# Substitutions in a minibinder against a gammaproteobacterial anhydrase

Target anhydrase sequence: MSRCIRSFNGKGPKVADSAYVDESAAVIGDVILKEDSSIWPQVSIRGDLLTITIGKGTNIQDCSTLHTTEYPKDSGQGFALSIGDYVTVGHGVVLHGCEIKNNCLIGMGSIILDGAVVEPWVFLGAGSLVPPVKVLESGYMYLGSPVKKIRPVSEHERQIIRENAEHYIKFKNRYKAQI

Starting binder sequence: SLEEANKMVKEFAKKFEKLFEKNGDTPEDLQIVYMQDMPDHINFYILGKKTGKLYILKVKDGKPVKATKVPD

Predicted complex (target, then binder):
Amino acid sequence: MSRCIRSFNGKGPKVADSAYVDESAAVIGDVILKEDSSIWPQVSIRGDLLTITIGKGTNIQDCSTLHTTEYPKDSGQGFALSIGDYVTVGHGVVLHGCEIKNNCLIGMGSIILDGAVVEPWVFLGAGSLVPPVKVLESGYMYLGSPVKKIRPVSEHERQIIRENAEHYIKFKNRYKAQI
Amino acid sequence: SLEEANKMVKEFAKKFEKLFEKNGDTPEDLQIVYMQDMPDHINFYILGKKTGKLYILKVKDGKPVKATKVPD
């Protein structure tokens, strides 16, 4: 019966057939979940202001919170939330009005704020804070609160990022098969 | 919490102290950067803060079972 996938103000989530949404998650309003994306237990995705888009093969892990900022009220302006393809978002992450490009890994407990841009192939270490409008350069590891650039991501680490996203695609398929 | 998890990882890393020492790190210099849930274990991806090297610590049934250095 009741899925936590519901409309708000006449806008409902657009969920690809191959996407997985755990029954304990909340996905509300103007949200796009693309092919093979997965939303894990107790995630909150609230698209009641601006659009939230989650790309192909991206996983949003347990207890993460996704929201946006609209200012002025009812203007359609502000900070939407856009997440690209094959991104891993670890447990308990807060994503608020930011853009995360393809092939990133976001370590558990991180916070990414309005207007921040995480370019492709960024490895963001656990517990990091990305301040508003900060741009994280493609291909680097960042860590800290607030974040600092640590070093380039190695070829092996790029492989880890890709393989982890693929792991979660296989993992959500096992969950879907039991339902 | 992440703080408690880091303390646990530092304690578990003592079992593999030789690995970290030969690579220029000590258990006290380690920090979790990602936690990968596997069906029957957890892999902690750990940064050696002194060297920038990455390690994987495998934990099964609450016990450290393996540690490896990720190739550069």

All structures and changes in binding described here are computational predictions, not measurements.

## The first and third strands

The first mutant is Q31M/L54A. In the starting binder, which serves as the template, Gln31 grazes target Ala126 and Leu143, and Leu54 rests against target Glu157. The pair is predicted to lose heavily on binding. Met31 settles against Leu143, while Ala54 only brushes Glu157 and target Arg151. Binder Tyr45 gains contact with target Phe123 and a hydrogen bond to Glu157, and binder Leu47 reaches target Met141. Lost bulk at position 54 may outweigh these gains, although the two substitutions cannot be separated.

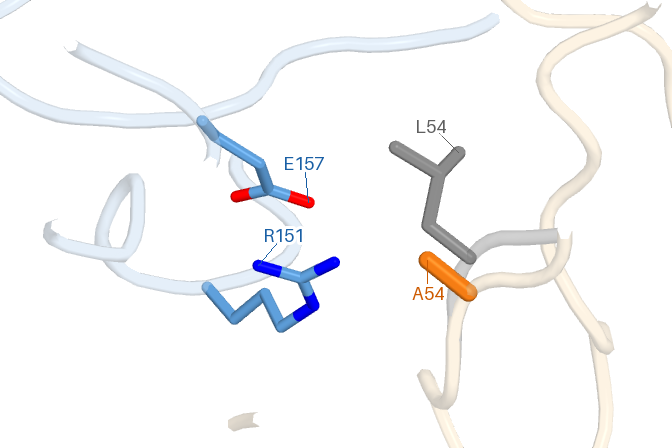
L54A beside target Arg151 and Glu157, with the old side chain in gray, the new one in orange and target residues in blue. Only one of the repeated predictions is pictured each time, with dashes for its possible hydrogen bonds; the description keeps to bonds found in a majority of the models.

M35F replaces a first-strand methionine lying against target His91 and Met108. As a variant of the template, it is expected to be a weaker binder. Phe35 keeps both partners and binder Leu47 meets target Met141, but the backbone of binder Asp37 loses its hydrogen bond to target His167. A rigid ring may fit here less comfortably than a flexible chain.

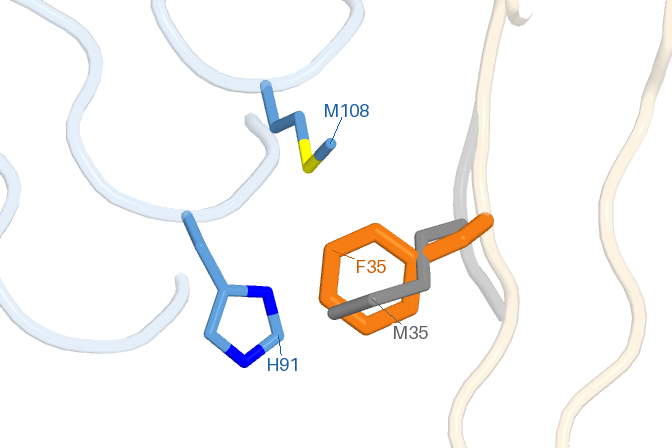
M35F with target His91 and Met108.

D37M alters an aspartate that forms a hydrogen bond to target His91 and, through its backbone, another to target His167. Set against the template, this variant is a weaker binder in the model. Met37 touches His91 but makes neither bond, suggesting that nonpolar contact is a poor replacement for a carboxylate beside this histidine.

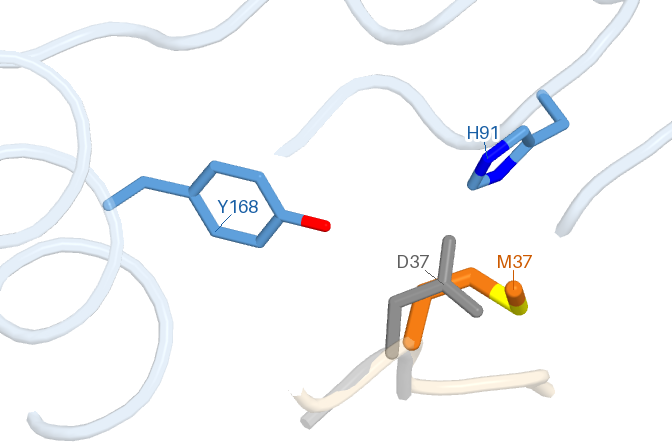
D37M with target His91 and Tyr168.

G52K/L54M changes two third-strand residues: Gly52, whose backbone bonds to target Arg151, and Leu54, which lies against target Glu157. Predicted binding improves, and this mutant becomes the template. Lys52 retains the backbone bond and adds contact with target Ile150, while Met54 spans Glu157 and target Phe123. Binder Leu47 gains target Met141, although binder Asp37 loses its backbone bond to target His167. The longer side chains probably cover more hydrophobic surface, but neither can be credited alone.

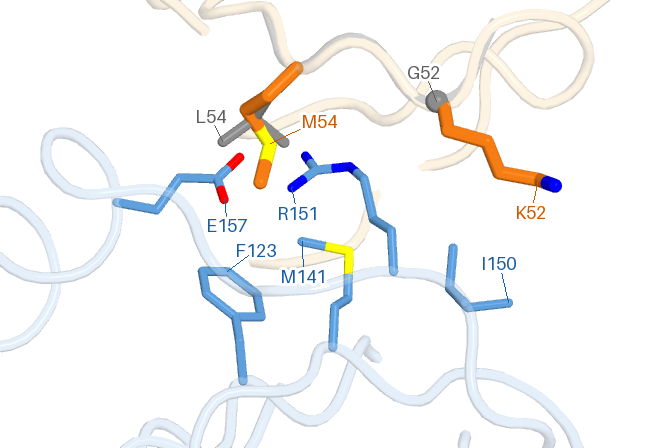
G52K/L54M with target Phe123, Met141, Ile150, Arg151 and Glu157.

## The second strand, the C terminus and position 31

Y45R replaces the second-strand tyrosine that sits against target Ile160. With this substitution, the modelled binder appears to hold the target far less tightly. Arg45 still reaches Ile160, but binder Leu47 parts from target Met141. A charged, flexible side chain likely covers this hydrophobic patch less well than an aromatic ring.

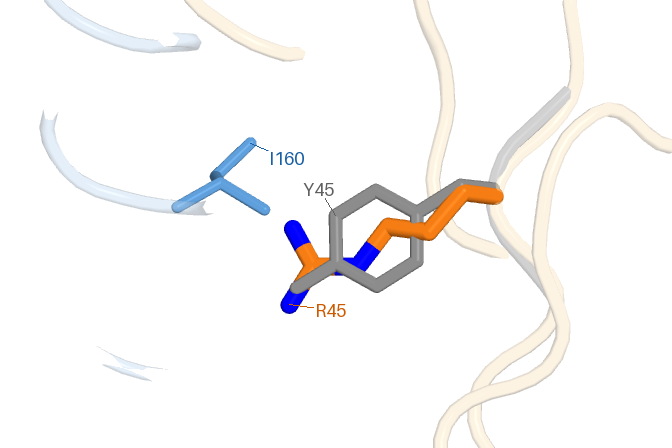
Y45R with target Ile160.

Q31T/D72E involves Gln31, which in the current template leans on target Leu143, and the terminal Asp72, which skims target Ser154 and His156. The pair is predicted to roughly tie with the template on binding. Thr31 only grazes Leu143, binder Val33 loses contact with that leucine, and Glu72 just brushes Ser154. The weakened contacts seem to matter little, unless the substitutions offset each other.

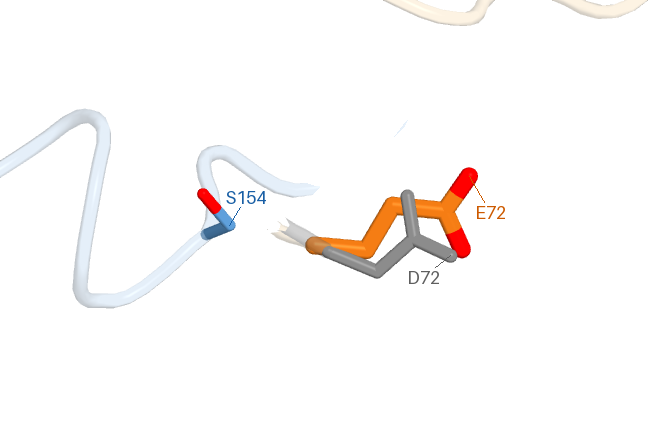
D72E with target Ser154.

D72Q removes the side-chain charge from the same terminal residue, at the fringe of target Ser154 and His156. The result is expected to be about as effective a binder as the template. Gln72 forms a hydrogen bond to target Arg151, and binder Asp37 recovers one to target His91 that the template lacks. A bond at an exposed chain end may gain little because water offers similar partners.

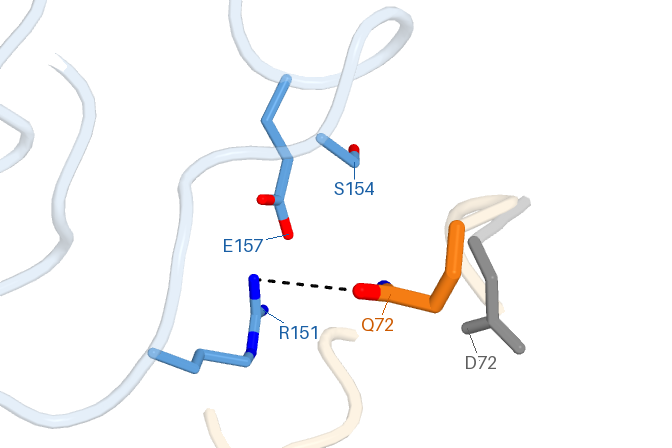
D72Q with target Arg151, Ser154 and Glu157.

Q31E introduces a negative charge where the binder's glutamine leans on target Leu143. Set against the template, the variant is a roughly equivalent binder in the model. Glu31 keeps only marginal contact with the leucine, suggesting that this side-chain interaction contributes little.

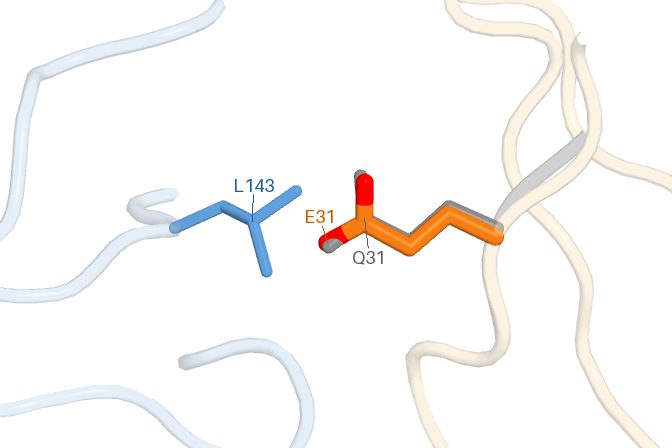
Q31E with target Leu143.

## The helix and the first strand

A5K lengthens a helix residue that has no lasting contact with the target. Computed binding improves, and the substitution joins G52K/L54M in the template. Lys5 lies against target Met108, binder Leu2 now reaches the same methionine, and binder Asp37 regains its hydrogen bond to target His91. The benefit plausibly comes from lysine's long hydrocarbon stem, which can cover nonpolar surface while leaving the charged tip in water.

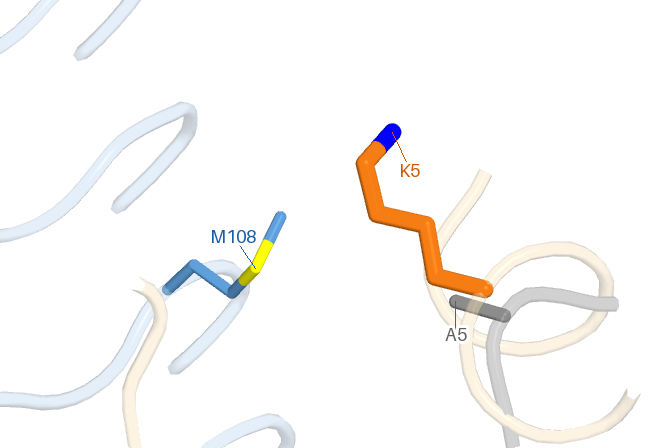
A5K with target Met108.

Q31P places proline in the first strand, where glutamine rests against target Leu143. With it, the binder is predicted to bind much less tightly. Pro31 still meets Leu143, but binder Val33 no longer does. Q31T/D72E lost that same contact without evident cost, so the backbone is the likelier cause. Proline lacks an amide hydrogen and restricts the chain, and it may distort the strand leading into the interface.

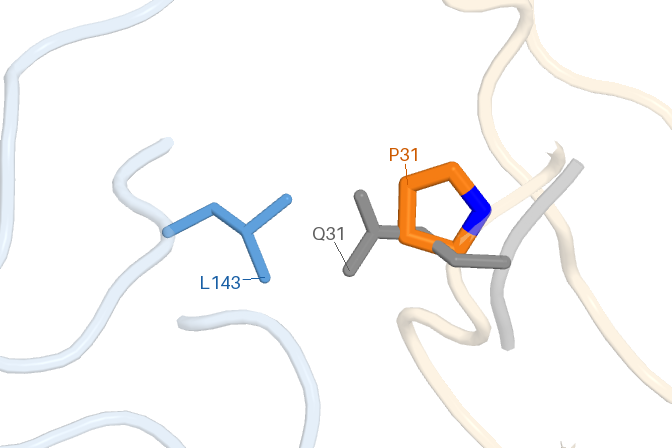
Q31P with target Leu143.

D37Y/P71V replaces Asp37, which is hydrogen-bonded to target His91 and through its backbone to target His167, along with Pro71, which rests on target His156. Against the template, the pair is predicted to lose on binding. Tyr37 keeps the backbone bond but touches His91 without bonding to it, and Val71 merely skims target Ser154 and His156. Either change could be responsible, although losing the His91 bond echoes D37M.

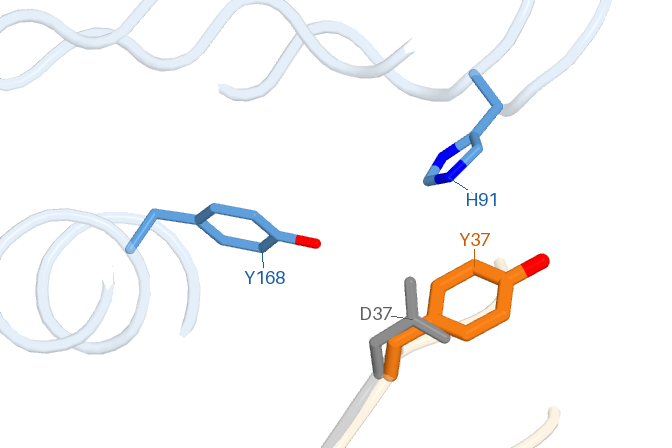
D37Y with target His91 and Tyr168.

## The scaffold around the interface

L30M changes a first-strand leucine that makes no consistent contact with the target. As a variant of the template, it is expected to bind about equally well. Met30 also stays clear of the target, and the exchange of similar hydrophobic residues probably leaves the strand undisturbed.

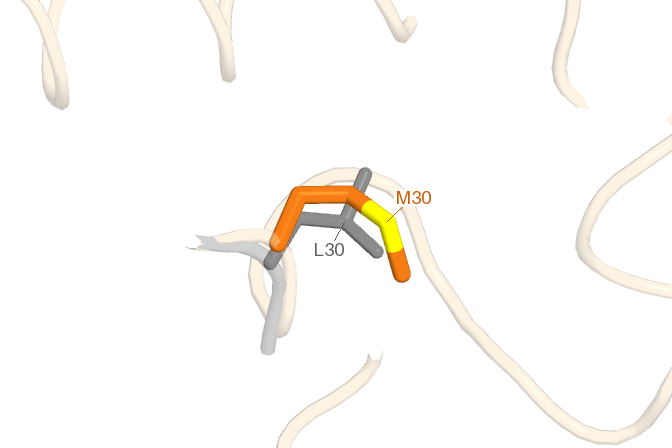
L30M, with no target residue near enough to be drawn.

N23H alters a helix asparagine that lies away from the target. Set against the template, this mutant is a comparable binder in the model. His23 finds no partner on the target either, so its ring presumably has nothing to add.

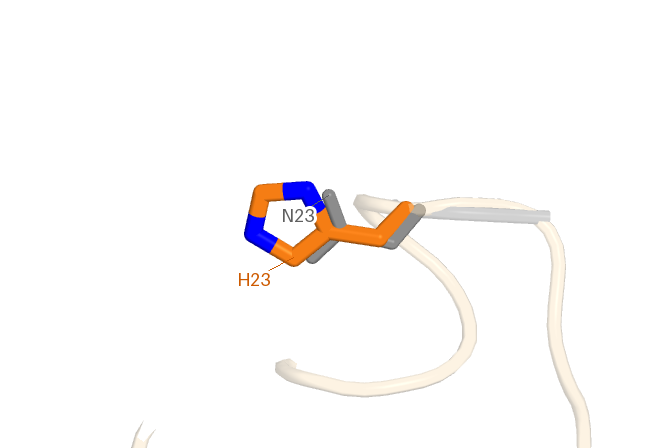
N23H, with no target residue within drawing range.

L30M/V65I combines the first-strand substitution with one in the fourth strand, and neither original residue engages the target. Predicted binding holds about steady. Both replacements remain outside the interface, while binder Gln31 loses its contact with target Leu143, a further hint that this contact is dispensable.

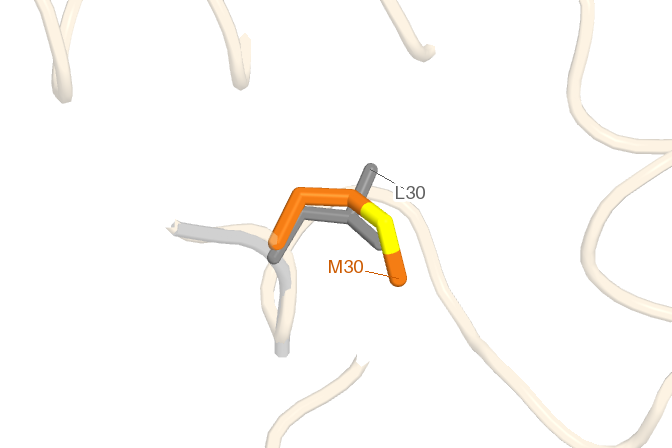
The L30M site of L30M/V65I, with no target residue close enough to show.

K22E/V65I reverses a charge on the helix and enlarges the fourth-strand valine, both at sites without persistent target contact. The modelled binder appears to bind about as tightly as the template. Neither Glu22 nor Ile65 reaches the target, and the reversed charge is probably too remote to matter.

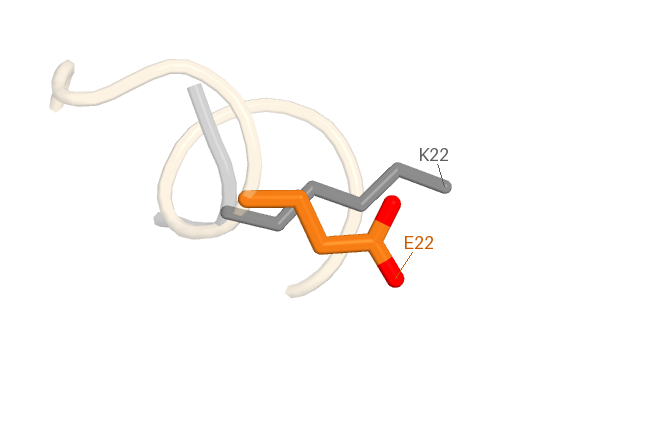
K22E, with no target residue near enough to appear.

L30M/I46L exchanges hydrophobic residues in the first and second strands, neither of which is in regular contact with the target. The pair is predicted to come out about level with the template. Met30 and Leu46 remain off the interface, and the sheet seems to accommodate both conservative changes.

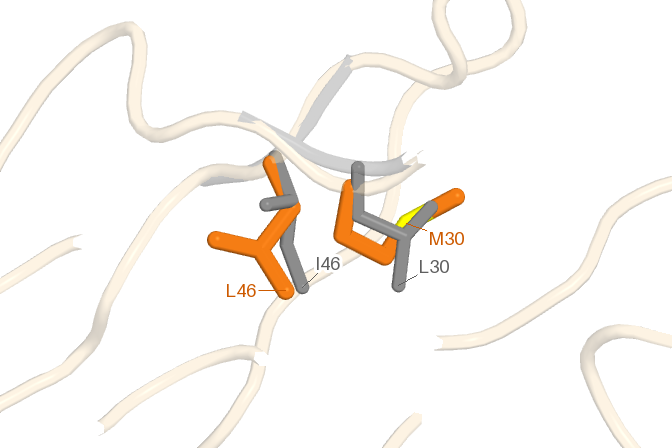
L30M/I46L, with no target residue in range.

F12D/K22E puts two acidic residues on the helix, replacing a phenylalanine and a lysine that are both clear of the target. This variant is expected to be about as effective a binder as the template. Neither new side chain engages the target. Exchanging an aromatic residue for aspartate could still affect folding stability, which this outcome does not establish.

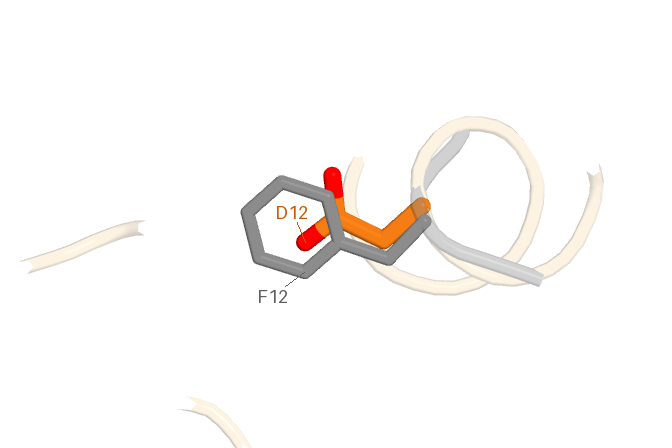
F12D, with no target residue close enough to be drawn.

## The complete interface

The best design overall is A5K/G52K/L54M. Its interface is modelled with confidence, and its predicted binding is far better than that of the starting binder.

Final binder sequence: SLEEKNKMVKEFAKKFEKLFEKNGDTPEDLQIVYMQDMPDHINFYILGKKTKKMYILKVKDGKPVKATKVPD

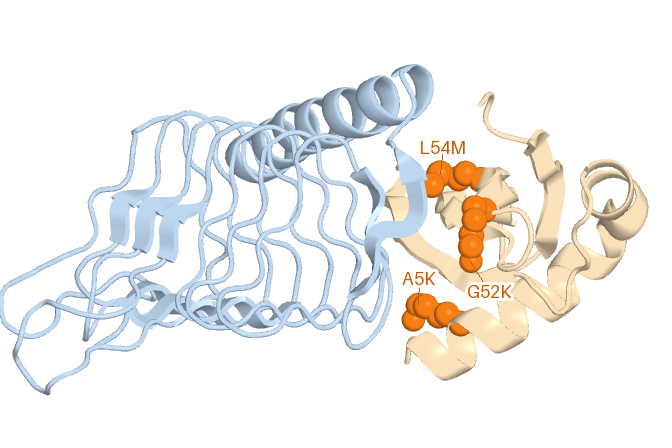
The final complex, with the target in pale blue, the binder in pale orange and the side chains that differ from the start as orange spheres.

The modelled interface centres on the binder's first strand. Val33 contacts target Phe123, Gly125 and Leu143 and forms a backbone-to-backbone hydrogen bond with target Ala126. Tyr34 bonds to target Gln61 and Asn164 while lying against Thr88, Leu105 and Phe123. Binder Gln36 also bonds to Asn164, and binder Met38 rests on target His167. These four positions were never varied, so their importance is inferred from contacts alone.

Around this core, the predictions favor covering the target's hydrophobic patches while preserving its polar partnerships. Target Met108 suits flexible chains with nonpolar length, namely binder Leu2, Lys5 and Met35. Target Ile160 suits the aromatic Tyr45, and target His91 the carboxylate of Asp37. Long side chains at binder positions 52 and 54 are favored as a pair, reaching target Ile150, Phe123 and Glu157. Binder Leu47 and Pro71 complete the surface at target Met141 and His156.

The predictions disfavor proline at binder position 31, phenylalanine at 35, methionine at 37 and arginine at 45, as well as the pairs Q31M/L54A and D37Y/P71V. Polar exchanges at positions 31 and 72, and the substitutions tried away from the interface, leave predicted binding essentially unchanged.